The surface covered by the binder was a largely helical face of the core-binding domain of the tyrosine recombinase XerC from Shewanella oneidensis. It combined aliphatic and aromatic side chains with several basic ones. The binder was a nanobody of 121 residues, numbered here sequentially along its chain rather than by an antibody convention. All structures and binding outcomes described below were computed, and none was measured.

Target sequence: ARCHSYLQQFEAYMQSERQLSAHTVRNYLYELQRGRELLPEGIDLLNVGREHWQQVLAKLHRKGLSPRSLSLWLSAVKQWGEFLL

Starting nanobody sequence: QVQLQESGGGLEQPGGSLRLSCATSGVTFGLYFVGWYRQAPGKQRELVATFDPGGKISYADFVEGRFTISRDNAKNTVYLQMNGLRPEDTAVYYCHALRVDFREYYLAGYWGQGTQVTVSS

In the starting model, the nanobody's CDR3 laid V100, F102, Y105 and L107 across the target surface around L57 and L74. Binder residues F33, L47 and T50 gathered around target H61, while S58 rested against target R62. Each variant carried several changes to the nanobody and was compared with the baseline, meaning the best design up to that point.

The first variant carried L31T and Y106T, and its predicted binding was enhanced. Position 31, in CDR1, made no persistent contact as either residue, and position 106, in CDR3, only grazed target L74 before and after. Both changes replaced a bulky side chain with a small polar one, but the contacts did not explain the gain. This variant became the baseline.

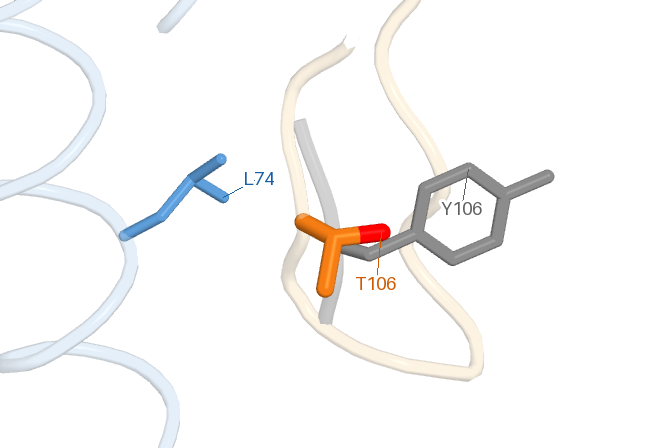
Y106T beside target L74, with the old side chain in gray, the new one in orange and target residues in blue. Here and below, any dashes link polar atoms that lie close in one sampled model; the discussion ignores those that don't recur across predictions.

The combination of S58R, Y105N and L107F was predicted to underperform the baseline by a wide margin. No reliable binding pose emerged. In the baseline, Y105 lay against target L74, V77 and K78, and L107 against target P67, L70, S71 and L74. Asparagine may have covered too little of this surface and phenylalanine may have crowded it, while S58R introduced a positive charge where serine had met target R62.

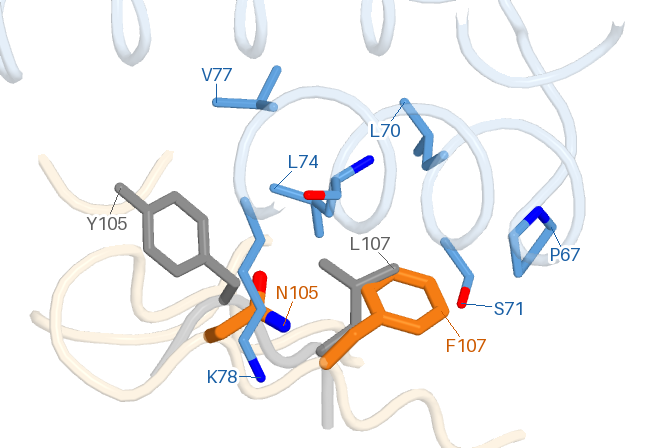
L107F and Y105N with target P67, L70, S71, L74, V77 and K78.

Predicted binding after V100R, R103Y and L107I was far worse than that of the baseline. The model could not place this variant with confidence. V100 had packed against target L57 and L74, a nonpolar site probably ill suited to a long, charged arginine. Any benefit from removing the like-charge pairing of binder R103 with target R50 was hidden, as was the effect of altered branching at 107.

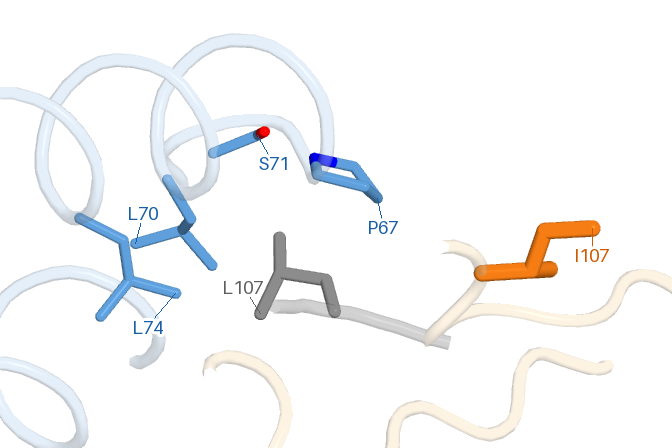
L107I, superposed on the earlier design's pose, with target P67, L70, S71 and L74.

When G30N, R103D and G109S were introduced, predicted binding improved greatly. Aspartate at 103 turned the like-charge pairing with target R50 into a salt bridge. Serine at 109 packed against target P67, where glycine had made no lasting contact, and position 30 stayed clear of the target. Either new interaction could have contributed, and all three changes passed into the baseline.

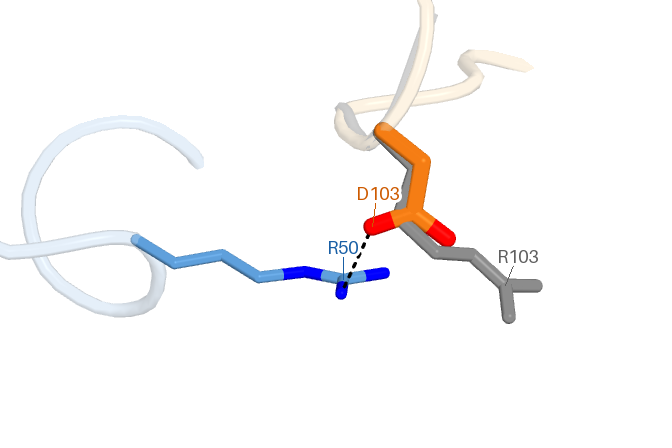
R103D beside target R50.

Next came T31K, D103R and E104R, which were predicted to help binding. The restored R103 gave up the salt bridge and packed against target R50 despite their shared charge. R104 lost the glutamate's marginal contact with target K78, and position 31 still had no steady partner. Elsewhere, binder L98 gained contact with target H61, and Y105 took up a contact with target L74 as L107 lost one. The repacking may have outweighed the charge penalty, and the salt bridge was evidently dispensable in this setting. This variant became the baseline.

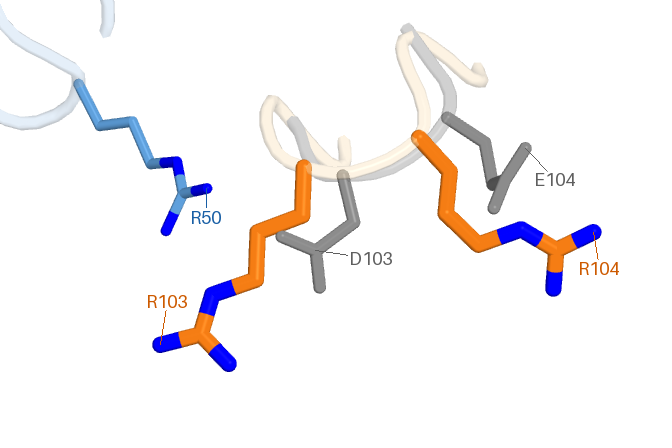
D103R and E104R, shown with target R50.

With P53N and S58E, both in CDR2, the modelled complex seemed much more loosely bound. Position 53 brushed target Q54 as either residue. E58 kept serine's packing on target R62 and added a salt bridge, but binder L47, L98 and W111 lost their contacts with target R62, H61 and P67, respectively. The new ion pair apparently could not compensate for packing lost around it.

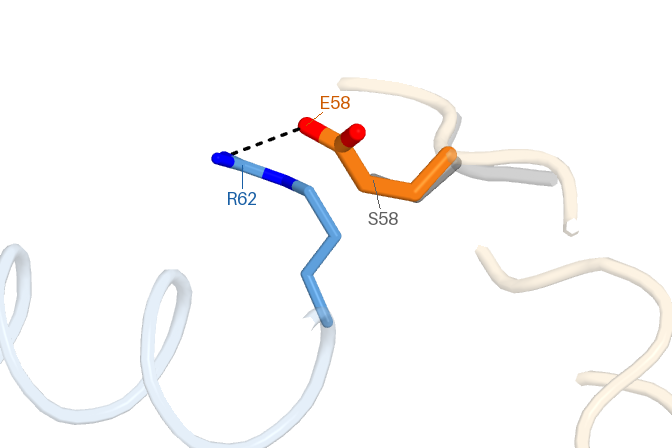
S58E beside target R62.

A variant bearing Y105F, T106Y and S109D showed greatly diminished predicted binding. The changed positions kept their partners on the target: L74, V77 and K78 for F105, a light touch on L74 for Y106, and P67 for D109. Farther away, binder D52 gained a salt bridge with target R62, while target H61 lost its hydrogen bond from binder Y37 and its packing with binder T50. The cost may therefore have arisen around the histidine.

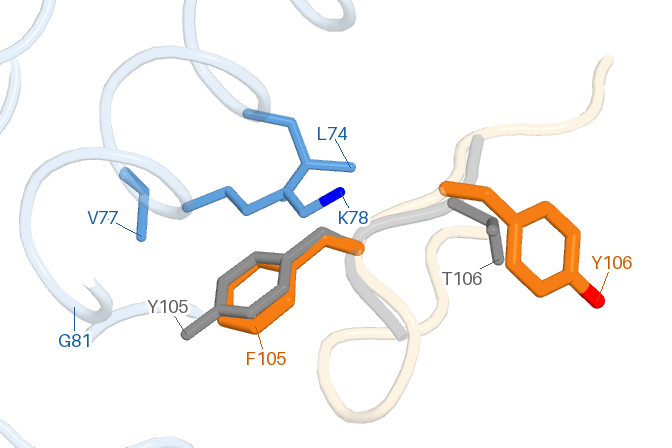
Y105F and T106Y with target L74, V77, K78 and G81.

The set S58K, V100S and R103S fell far short of the baseline in the predictions. K58 packed on target R62 and hydrogen bonded to its backbone. However, S100 merely grazed target L57, where valine had engaged both L57 and L74, and S103 scarcely reached target R50. The binder also lost the Y37 hydrogen bond and the L47 packing on target H61 and R62. A small polar residue at 100 probably left the two leucines poorly covered.

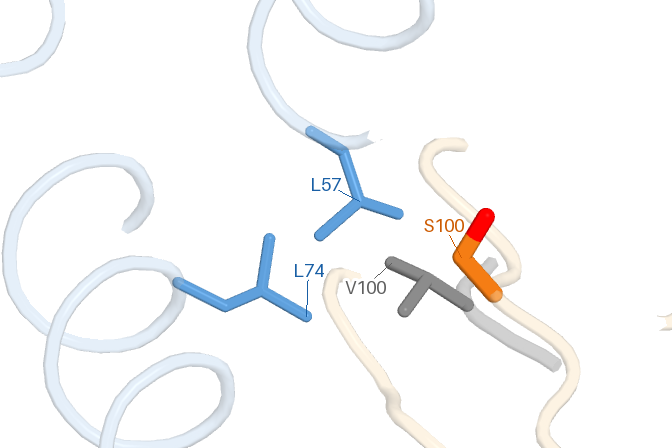
V100S with target L57 and L74.

After S58G and Y105R, computed binding was much worse than that of the baseline. No dependable pose was obtained. Glycine removed the side chain that had met target R62, while arginine replaced the ring lying on target L74, V77 and K78. A flexible cation seemed a poor match for two aliphatic residues and a lysine, although the two changes could not be separated.

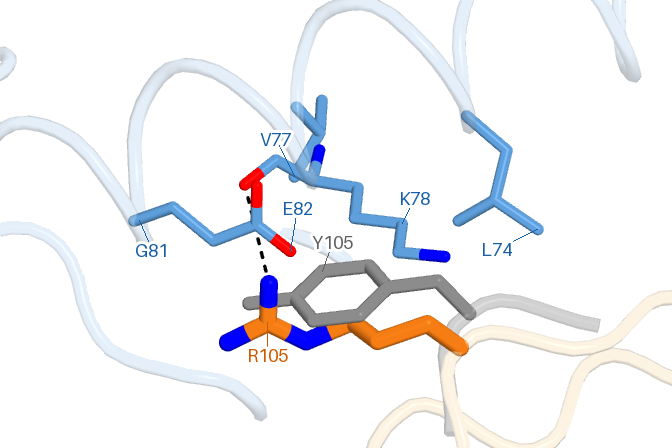
Y105R with target L74, V77, K78, G81 and E82.

Introducing F102E, Y105Q and L107G sharply weakened predicted binding. The binder's position on the target became uncertain. F102 had made the broadest contact in the interface, spanning target R50, W53, Q54, L57, W73 and L74, and L107 had covered target L70 and S71. Together with the loss of the tyrosine, these changes stripped much of the hydrophobic surface from CDR3, a likely cause of the decline.

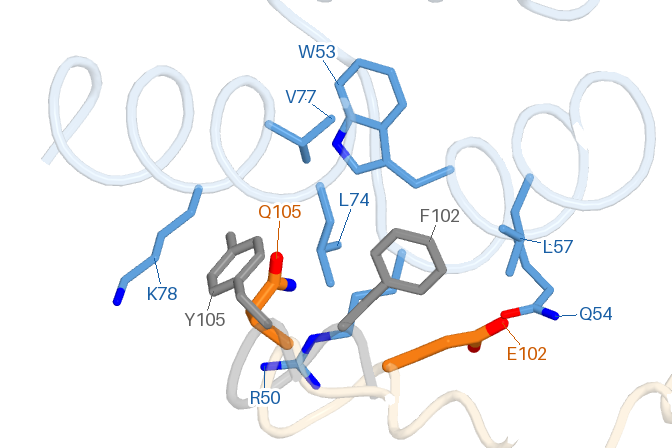
F102E and Y105Q, superposed on the earlier design's pose, with target R50, W53, Q54, L57, L74, V77 and K78.

The pair D52H and F102N was predicted to hurt binding severely. Again the model settled on no credible pose. Because binder D52 had no regular contact with the target, the phenylalanine was the more likely source of the loss. A short amide would be a poor substitute for a ring set among the target's tryptophans and leucines.

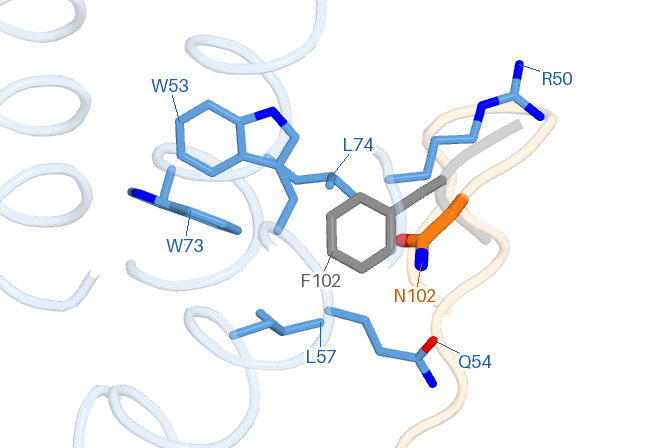
F102N with target R50, W53, Q54, L57, W73 and L74.

With Y105D and L107P, the computed complex appeared far less tightly bound. Its arrangement could not be established. Although aspartate might in principle pair with target K78, it offered little to the neighboring L74 and V77. Proline removed the leucine's reach toward target L70 and S71 and may also have distorted the CDR3 backbone.

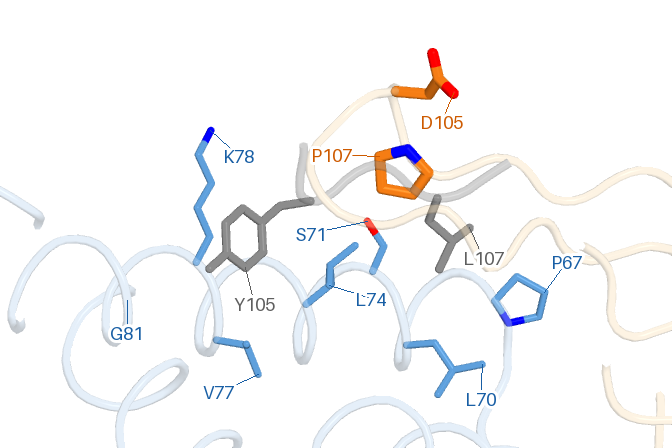
Y105D and L107P, superposed on the earlier design's pose, with target P67, L70, S71, L74, V77, K78 and G81.

In the variant combining R103G and Y105H, predicted binding was strongly diminished. Glycine relieved the like-charge pairing with target R50 but retained almost none of the packing. H105 held target V77 and K78 but no longer reached L74, which binder L107 contacted instead. The smaller, more polar ring and a more flexible loop were both plausible causes.

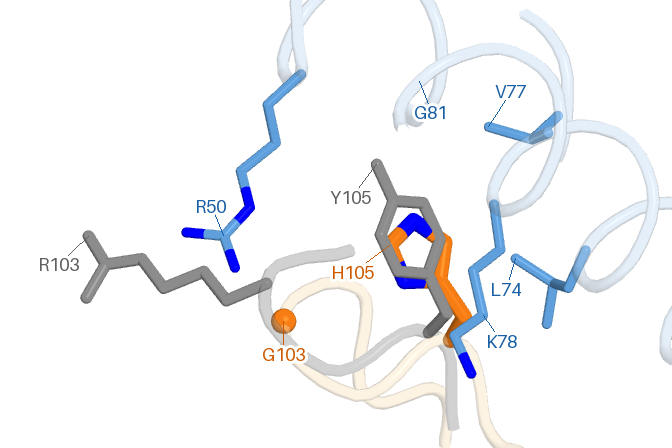
Y105H and R103G with target R50, L74, V77, K78 and G81.

The changes P53N, Y105L and S109D were together predicted to perform far below the baseline. L105 likewise kept target V77 and K78 and lost L74. N53 gave up proline's faint contact with target Q54, while D109 remained on target P67. Binder T50 gained a hydrogen bond to target H61, but the Y37 hydrogen bond and the L47 packing on target H61 and R62 disappeared. Hydrophobicity at 105 did not suffice in this combination.

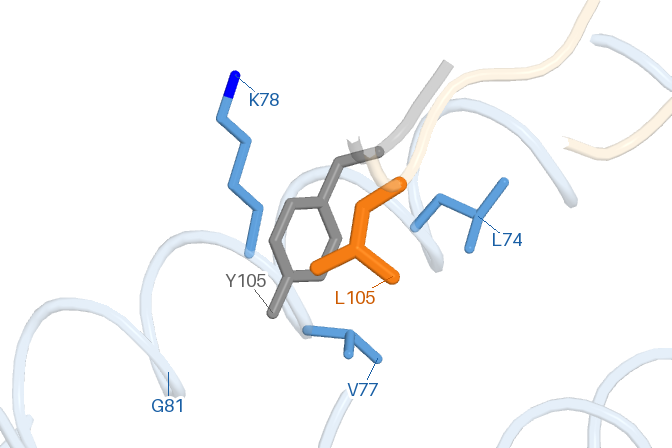
Y105L with target L74, V77, K78 and G81.

Modelled binding after S58L, T106N and L107P was far poorer than that of the baseline. No trustworthy pose was found. T106 had hardly touched target L74, so suspicion fell more on the bulkier side chain facing target R62 and on the proline at 107, which had accompanied a similar result earlier.

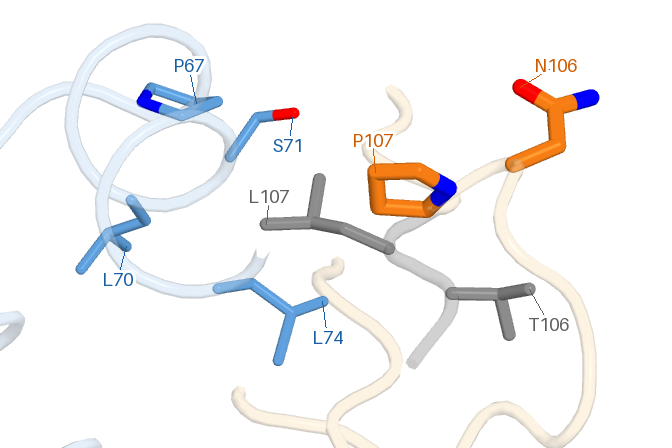
L107P and T106N, superposed on the earlier design's pose, with target P67, L70, S71 and L74.

When H96L, F102L and Y105F were placed in the baseline, predicted binding was weakened. L102 retained target R50, W53 and Q54 but lost L57, W73 and L74, and F105 also lost target L74. In return, L96 packed on target P67, which histidine had only skimmed. Binder L98 and L107 joined it there, with L107 also gaining target L74 and releasing S71. This added packing may have softened the loss of the ring at 102.

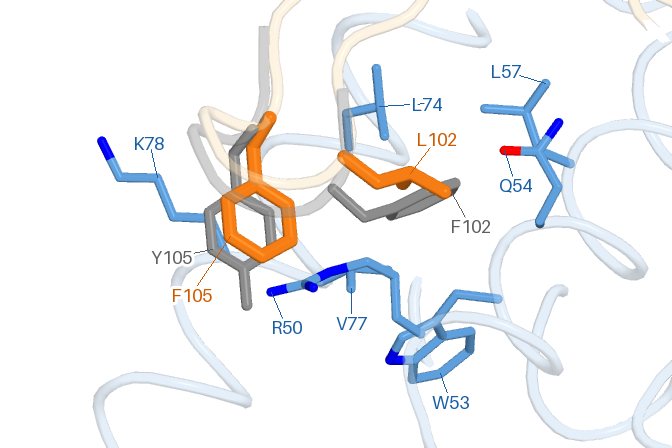
F102L and Y105F with target R50, W53, Q54, L57, L74, V77 and K78.

Another variant paired F102L with Y105W, which was predicted to harm binding greatly. L102 again reached only target R50, W53 and Q54, whereas W105 preserved the tyrosine's contacts. Binder K56 gained packing on target R62, but V100 lost target L74, L107 lost target S71, and the Y37 hydrogen bond to target H61 vanished. The larger ring may have displaced its neighbors, and it did not make up for the smaller residue at 102.

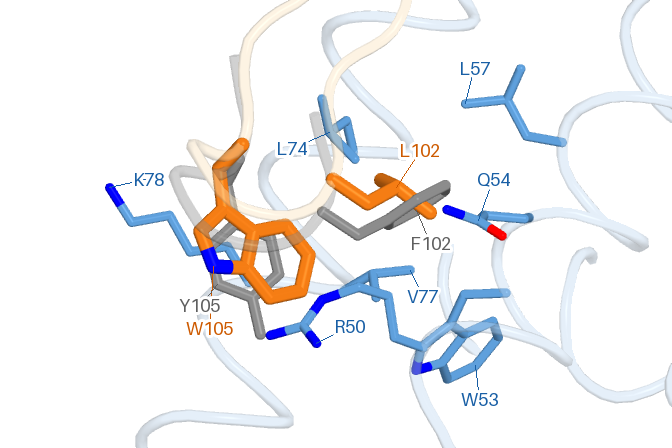
F102L and Y105W with target R50, W53, Q54, L57, L74, V77 and K78.

With F33V, T50Q and H96N, the modelled complex seemed far more weakly held. No pose could be assigned with confidence. F33, in CDR1, had covered target L57, A58 and H61, T50 had packed on the same histidine, and H96 had only skimmed target P67. Shrinking the ring while lengthening the residue at 50 probably spoiled the fit around target H61.

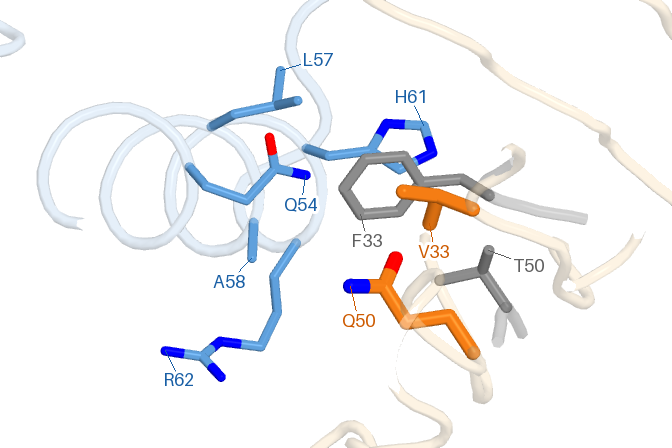
F33V and T50Q with target Q54, L57, A58, H61 and R62.

The best design overall was therefore the baseline established by T31K, D103R and E104R. It differed from the starting nanobody by G30N, L31K, E104R, Y106T and G109S, and it was predicted to bind far better, with a confidently modelled interface.

Final nanobody sequence: QVQLQESGGGLEQPGGSLRLSCATSGVTFNKYFVGWYRQAPGKQRELVATFDPGGKISYADFVEGRFTISRDNAKNTVYLQMNGLRPEDTAVYYCHALRVDFRRYTLASYWGQGTQVTVSS

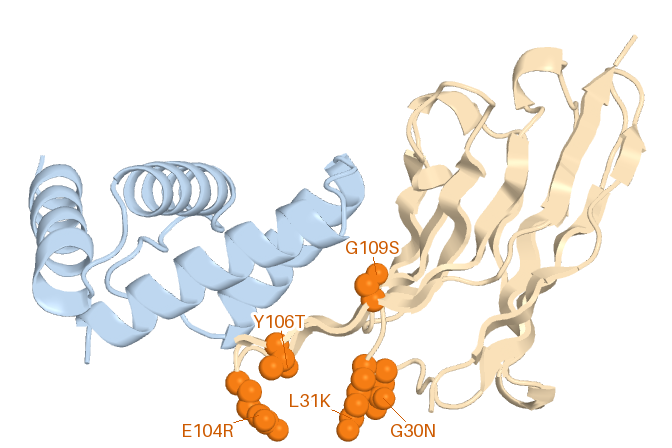
The whole final complex, with the target in pale blue, the binder in pale orange and side chains that differ from the start as orange spheres.

Taken together, the predictions favored a binder that covered the target's nonpolar surface closely, although no change was tested alone. CDR3 carried much of the interface, with phenylalanine at 102 reaching target W53, L57, W73 and L74, valine at 100 against the same two leucines, tyrosine at 105 across target L74, V77 and K78, and leucine at 107 on target L70 and S71. Around target H61 and R62, the favored arrangement comprised the binder's aromatic F33, hydrogen-bonding Y37, aliphatic L47 and L98, and small polar T50 and S58. Binder S109 and W111 covered target P67.

The predicted gains came from changes at or beyond the rim of this core. They gave little support to pursuing salt bridges with the target's arginines at the expense of packing. The predictions argued against charged or small polar replacements at 100, 102 and 105, against changing the size or shape of the residues at 58, 102, 105 and 107, and against combinations that loosened the binder's contacts with target H61.